# Side-chain changes in an antibody Fv modelled against a Streptococcus equinus protein

The target was an NAD(P)-binding domain-containing protein from Streptococcus equinus.

Target sequence: MANISIFGKGNMAQALKARYEEAGNTVTLIGHEADALLGEIVILAVPYPAVDDILSKYASALNGKIVVDITNPLDFNTLCQL

Starting Fv, numbered sequentially along its heavy (H:) and light (L:) chains: VH: QVQLQQSGAELVKPGASVKLSCKASGYDIKWYYNQWVKQRPGQGLEWIGEIWPVIGEINYNQKFKGKATLTVDTSSSTAYMQLSSLTSEDSAVYYCANHPKKESYWGQGTTLTVSS VL: DVVMTQTPLSLPVSLGDQASISCRSSQSLQDNNGTNALHWYLQKPGQSPKLLIYKASNRASGVPDRFSGSGSGTDFTLKISRVEAEDLGVYFCSQDYGIVDTFGGGTKLEIK

In silico complex, binder last:
Amino acid sequence: MANISIFGKGNMAQALKARYEEAGNTVTLIGHEADALLGEIVILAVPYPAVDDILSKYASALNGKIVVDITNPLDFNTLCQL
Amino acid sequence: QVQLQQSGAELVKPGASVKLSCKASGYDIKWYYNQWVKQRPGQGLEWIGEIWPVIGEINYNQKFKGKATLTVDTSSSTAYMQLSSLTSEDSAVYYCANHPKKESYWGQGTTLTVSS
Amino acid sequence: DVVMTQTPLSLPVSLGDQASISCRSSQSLQDNNGTNALHWYLQKPGQSPKLLIYKASNRASGVPDRFSGSGSGTDFTLKISRVEAEDLGVYFCSQDYGIVDTFGGGTKLEIK
Repeated sequence: MANISIFGKGNMAQALKARYEEAGNTVTLIGHEADALLGEIVILAVPYPAVDDILSKYASALNGKIVVDITNPLDFNTLCQL
Repeated sequence: QVQLQQSGAELVKPGASVKLSCKASGYDIKWYYNQWVKQRPGQGLEWIGEIWPVIGEINYNQKFKGKATLTVDTSSSTAYMQLSSLTSEDSAVYYCANHPKKESYWGQGTTLTVSS
Repeated sequence: DVVMTQTPLSLPVSLGDQASISCRSSQSLQDNNGTNALHWYLQKPGQSPKLLIYKASNRASGVPDRFSGSGSGTDFTLKISRVEAEDLGVYFCSQDYGIVDTFGGGTKLEIK
């Protein structure tokens, strides 16, 4: 059971939220709250160019968190083991 | 300090298109959902859709797909909504809204009148 | 889409009265964290909507403590403990649980 944050609220974010909530995790979608508390696992379900922008802007908040880029196959396999 | 300034009232003919604007100041528009809401006289609020520029996410209410097109120009800090194939049903006040810094901000509204 | 039903449509009060407004959703707005994606707005005549209560029970910045929100799941209530003239206008509930946001039909708070 983990606290998971997902960037965005579109179809992909909703599908991931449903999957991880079914597995017993707590999921928060990030987008409408400027200073939302990030969970211990942060999922970037975003286009590749946005990844660097997010990592740069949230560098302090991401310290000590597990960051999963869903476009990276290795990160995706880790995400599936949650 | 945070302000959303919307474009002025529009009077247009049926069948035309119009592009409404919402200029943001006091925050970086790239990092927040830019939302649009419709209000017809004597009626409630209808959510049209939103765009989050940094991740390129656009979500529409199904009712407005094909009617509304949302864009943002981050260099001018301006969100846009284009409404196409206008009818009298599109006559309304349109609001933009954003939520930077844990606050809720709305523009002053733009009145659109579609009249033959 | 989630249907939001507000009652009453019109709420005439005397200044100083308590007012209570109901909002019911067609599906639960509560997530697995216990957070309810239900918000309350006030639209005064000639103005844009302004946030009063977010996530069912939290007052937005600058909102007087005579405003309170309660409820969870599908049934929510906004209360005004002592109505003042500046509280008059139309109150809307809204939900942002899923992708598409929806609003209640509004409740007009007006003087008897």

All structures and effects described here were computed, and none was measured experimentally.

## 1. H:P100G

H:P100, in CDR-H3, only grazed the target's A34 (target residues carry no prefix). The design ranked level with its parent, the starting Fv, which was retained. Glycine brushed A34 and D35, and H:E57 gained contact with K9. The proline ring apparently contributed little.

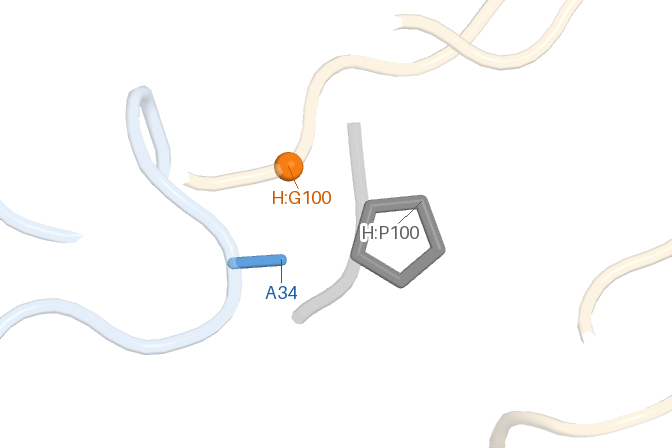
H:P100G near A34, with the old binder overlaid on the new pose; in all close-ups the old side chain is gray, the new one orange and target residues blue. Only one of the repeated predictions is pictured each time, with dashes for its possible hydrogen bonds; the discussion ignores those that don't recur across predictions.

## 2. H:Y33D and L:D101A

H:Y33, in CDR-H1, hydrogen-bonded to the K9 backbone and lay against K9, G31 and H32, while L:D101, in CDR-L3, formed a salt bridge with K9. The pair ranked worse and was dropped. No reliable pose emerged. Losing either the ring or the charge beside K9 could have been responsible.

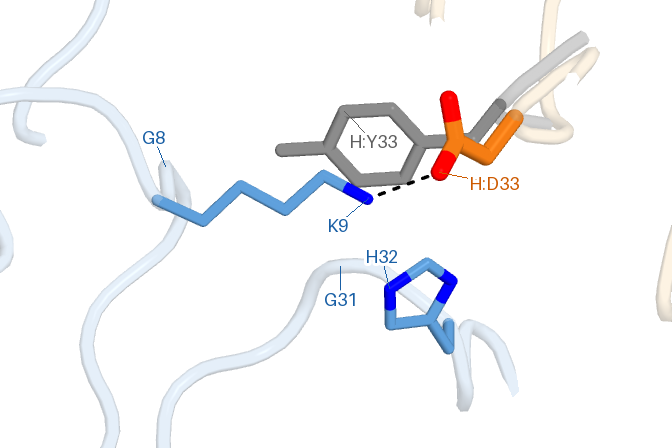
H:Y33D with G8, K9, G31 and H32.

## 3. H:E50Q and H:I55R

In CDR-H2, H:E50 made another salt bridge with K9, and H:I55 rested on V46 and A50. Together, the changes were expected to reduce affinity sharply. The complex could not be modelled with confidence. Glutamine removed a charge partner for K9 and arginine brought charge to a nonpolar patch, so either may have hurt.

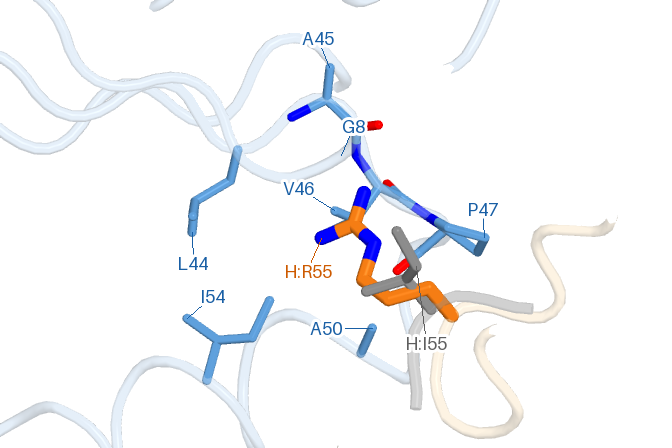
H:I55R overlaid on the parent's pose, near V46, P47, A50 and I54.

## 4. H:E50Y and L:I99Y

H:E50 paired with K9, whereas L:I99, in CDR-L3, bonded to K9 through its backbone and contacted G10, N11 and Q14. This design ranked far worse than the parent. Its pose was uncertain, but the two rings may have crowded the loop, besides costing a salt bridge.

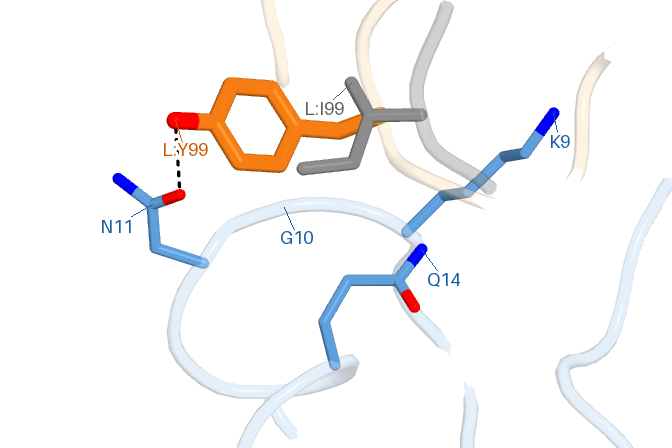
L:I99Y with K9, G10, N11 and Q14.

## 5. H:E50T and L:D101N

H:E50 and L:D101 supplied both salt bridges to K9. A large reduction in affinity was expected from replacing them. No dependable pose was found. Threonine and asparagine can hydrogen-bond but cannot balance a lysine's charge, which plausibly explained the loss.

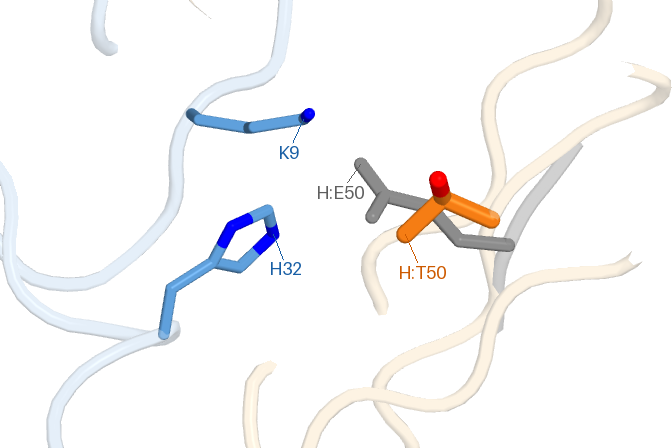
H:E50T overlaid on the parent's pose, beside K9 and H32.

## 6. H:Y33I and L:Y97F

H:Y33 contacted K9, G31 and H32, while L:Y97, in CDR-L3, just reached Q14. The combination ranked worse. The model did not settle on a pose. Both changes removed a hydroxyl, and the loss at H:33 seemed the likelier cause given its closer contacts, although the effects were not separated.

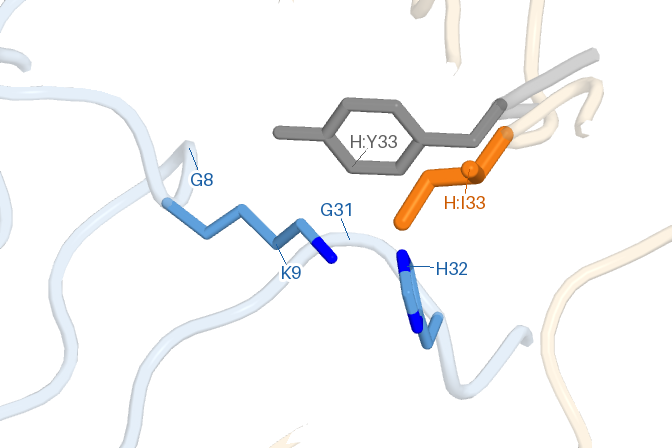
H:Y33I overlaid on the parent's pose, with G8, K9, G31 and H32.

## 7. H:E50G

The H:E50 side chain, which lay against K9 and paired with its charge, was removed. This change alone was expected to reduce affinity, and the pose was unreliable. Every replacement tried here had lacked the negative charge, suggesting that K9 needed this acidic partner even with L:D101 present.

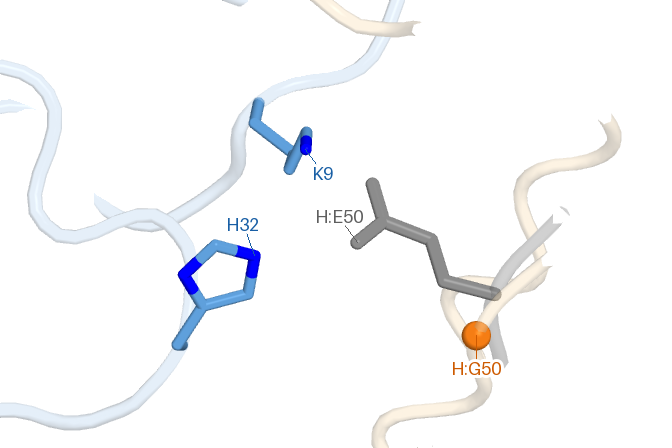
H:E50G beside K9 and H32.

## 8. H:E57W

H:E57, in CDR-H2, hydrogen-bonded to the backbone of K9 and G10. With tryptophan there, the design ranked far worse, leaving the starting Fv as the parent. No trustworthy pose resulted. A carboxylate can accept hydrogen bonds from backbone amides, a role the bulky indole probably could not fill.

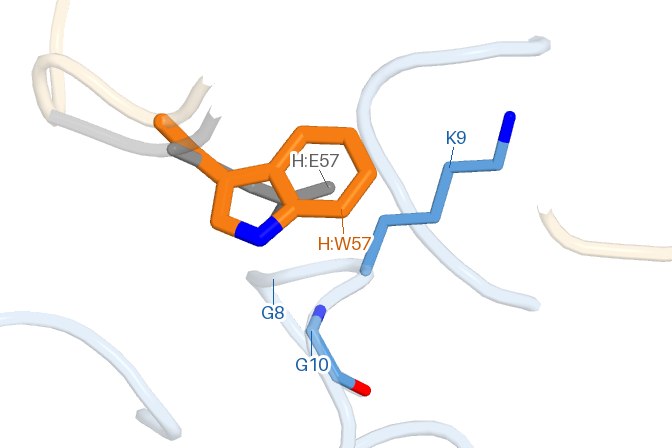
H:E57W with G8, K9 and G10.

## 9. L:A37Y

L:A37, in CDR-L1, had no persistent contact with the target. Tyrosine was expected to enhance affinity, and this design became the parent. The new side chain lay against H32 and E33 and hydrogen-bonded to E33, although H:Y33 lost its contact with H32. Tyrosine likely bridged a gap that alanine was too short to span.

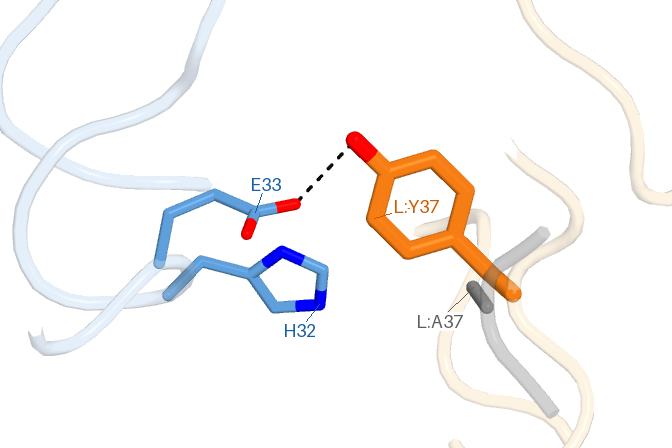
L:A37Y with H32 and E33.

## 10. H:W52Y

H:W52, in CDR-H2, covered F7, G8, I30 and G31. The design ranked better and was carried forward, now with both new tyrosines. H:Y52 kept the G8 and G31 contacts and hydrogen-bonded to the I30 backbone. H:Y33 regained H32, while H:V54 lost D53 and H:K102 lost D35. The smaller ring may have sat more comfortably on the glycines while offering a hydroxyl to the backbone.

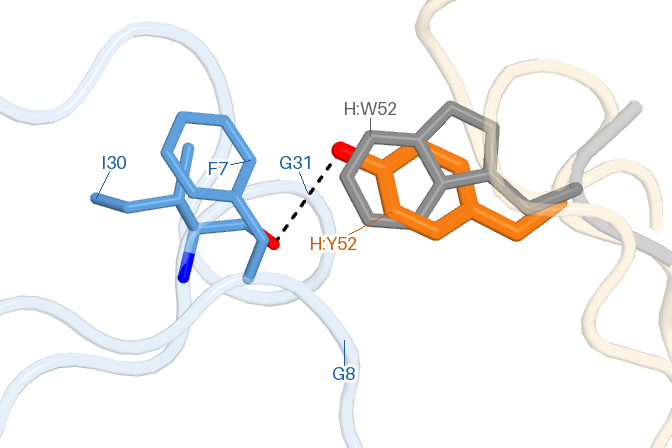
H:W52Y with F7, G8, I30 and G31.

## 11. H:Y52N and L:I99E

H:Y52 contacted G8, I30 and G31, and L:I99 ran along K9, G10, N11 and Q14. Predicted affinity fell steeply, and the changes were discarded. The pose could not be established. Both gave up largely nonpolar surface for polar groups, and the share of each remained unknown.

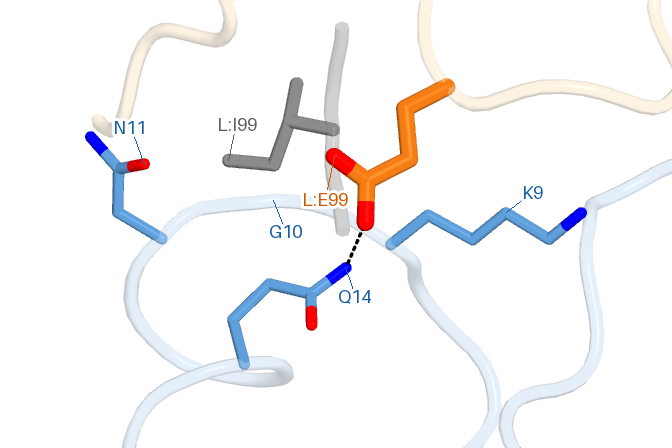
L:I99E with K9, G10, N11 and Q14.

## 12. L:I99V

L:I99 held a backbone hydrogen bond to K9 and touched G10, N11 and Q14. Valine left the ranking essentially unchanged and was not adopted. It preserved all of these except the Q14 contact, while H:Y32 reached D35 and L:D31 formed a salt bridge with K17. A shorter branched side chain therefore seemed sufficient, or the gains offset the loss.

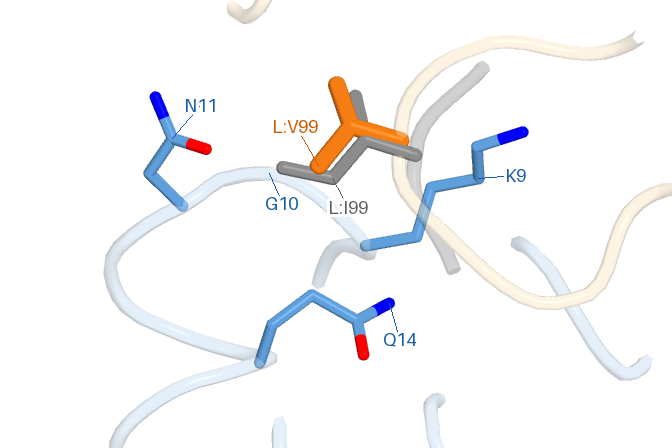
L:I99V with K9, G10, N11 and Q14.

## 13. H:Y32G

H:Y32, in CDR-H1, leaned only on A34. The glycine design ranked far worse. Position H:32 no longer held any contact, the H:K30 salt bridge to D53 disappeared, and H:Y33 and H:Y52 lost H32 and G8, respectively. These wider losses suggested that the tyrosine helped hold neighbouring residues in place, which flexible glycine could not do.

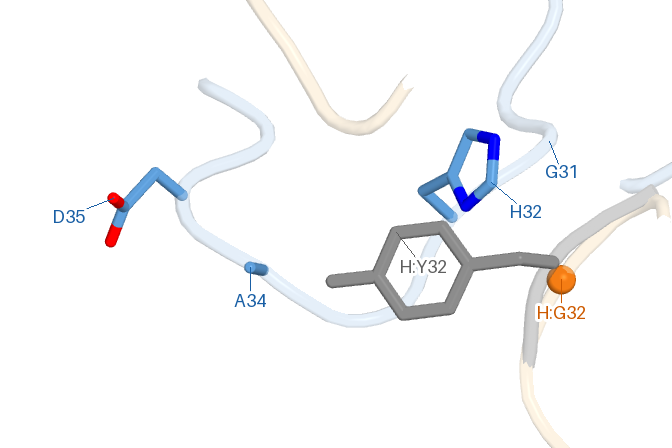
H:Y32G with G31, H32, A34 and D35.

## 14. H:Y52S

H:Y52 lay over G8 and G31 and bonded to the I30 backbone. Serine was expected to reduce affinity greatly. It made no lasting contact, H:I55 shifted from A50 to F7, and the hydrogen bonds from L:Y37 to E33 and L:I99 to K9 were lost. Together with the tryptophan and asparagine designs, this suggested that a hydroxyl was of little use without a ring's reach and flat surface.

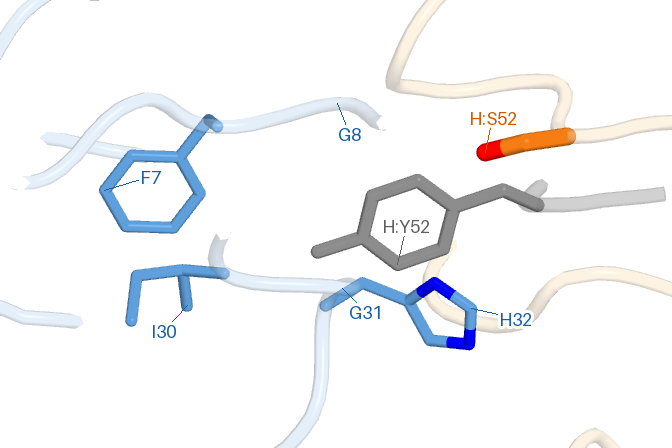
H:Y52S with F7, G8, I30, G31 and H32.

## 15. H:Y33K

H:Y33 bonded to the K9 backbone and contacted K9, G31 and H32. Lysine ranked far worse, and the parent stood. No credible pose was obtained. Like aspartate and isoleucine, lysine lacked the phenol ring, and it may also have been repelled by K9.

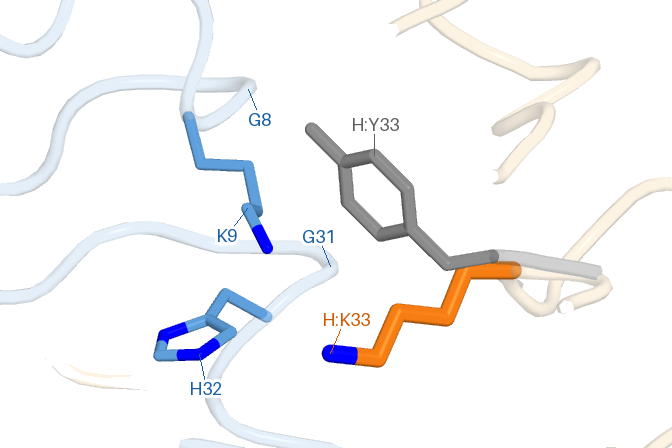
H:Y33K overlaid on the parent's pose, with G8, K9, G31 and H32.

## 16. H:K101N and L:Y97L

H:K101, in CDR-H3, skimmed A34 and D35, and L:Y97 had no stable target contact in this parent. The pair ranked better and was kept. H:N101 lightly touched D35, L:L97 lightly touched H32, and L:N32 gained a hydrogen bond to E21. These marginal contacts did not clearly explain the gain, and neither change could be credited alone.

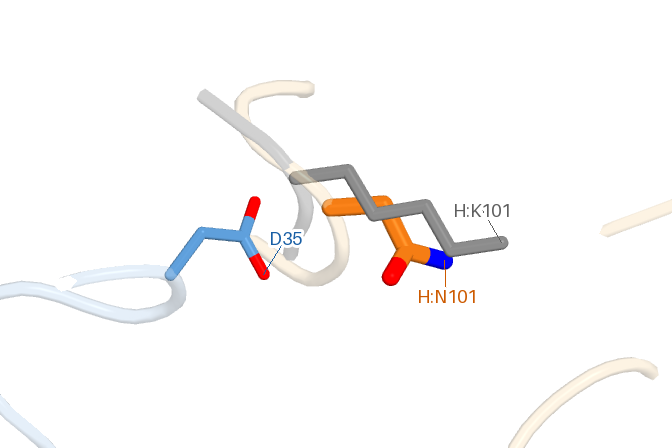
H:K101N beside D35.

## Final design and target preferences

Design 16 was the best overall, carrying L:A37Y, H:W52Y, H:K101N and L:Y97L. It ranked far better than the starting Fv, and its interface was predicted with confidence.

Final sequence: VH: QVQLQQSGAELVKPGASVKLSCKASGYDIKWYYNQWVKQRPGQGLEWIGEIYPVIGEINYNQKFKGKATLTVDTSSSTAYMQLSSLTSEDSAVYYCANHPNKESYWGQGTTLTVSS VL: DVVMTQTPLSLPVSLGDQASISCRSSQSLQDNNGTNYLHWYLQKPGQSPKLLIYKASNRASGVPDRFSGSGSGTDFTLKISRVEAEDLGVYFCSQDLGIVDTFGGGTKLEIK

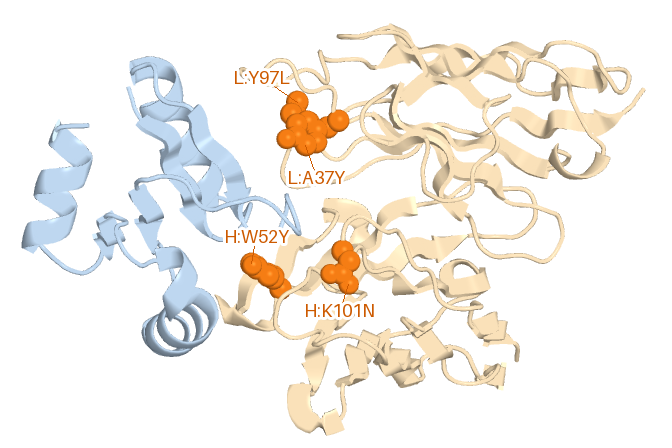
The final complex, with the target pale blue, the binder pale orange and side chains that differ from the start as orange spheres.

The predictions favored a binder built around the target's G8–G10 loop. K9 was paired with acidic side chains at H:50 and L:101, although only H:50 was tested alone. The loop's backbone was held by H:E57, H:Y33 and the backbone of L:99, where isoleucine and valine served about equally.

Along G31–A34, the predictions favored tyrosines: H:Y33 against G31 and H32, L:Y37 on H32 and E33, and H:Y32 on A34, probably also as a support. At H:52, tyrosine was preferred to tryptophan over G8 and G31, although its bond to I30 was absent from the final model. Other contacts remained without being tested individually, including H:W31 on the D53–Y58 helix, H:I55 on V46, and the salt bridges from H:K30 to D53 and L:K55 to E33.

The predictions argued against removing negative charge around K9, putting lysine at H:33 or tryptophan at H:57, and shrinking the rings at H:32 or H:52 to very small residues. The changes that were kept either preserved an aromatic contact or replaced residues that had scarcely touched the target.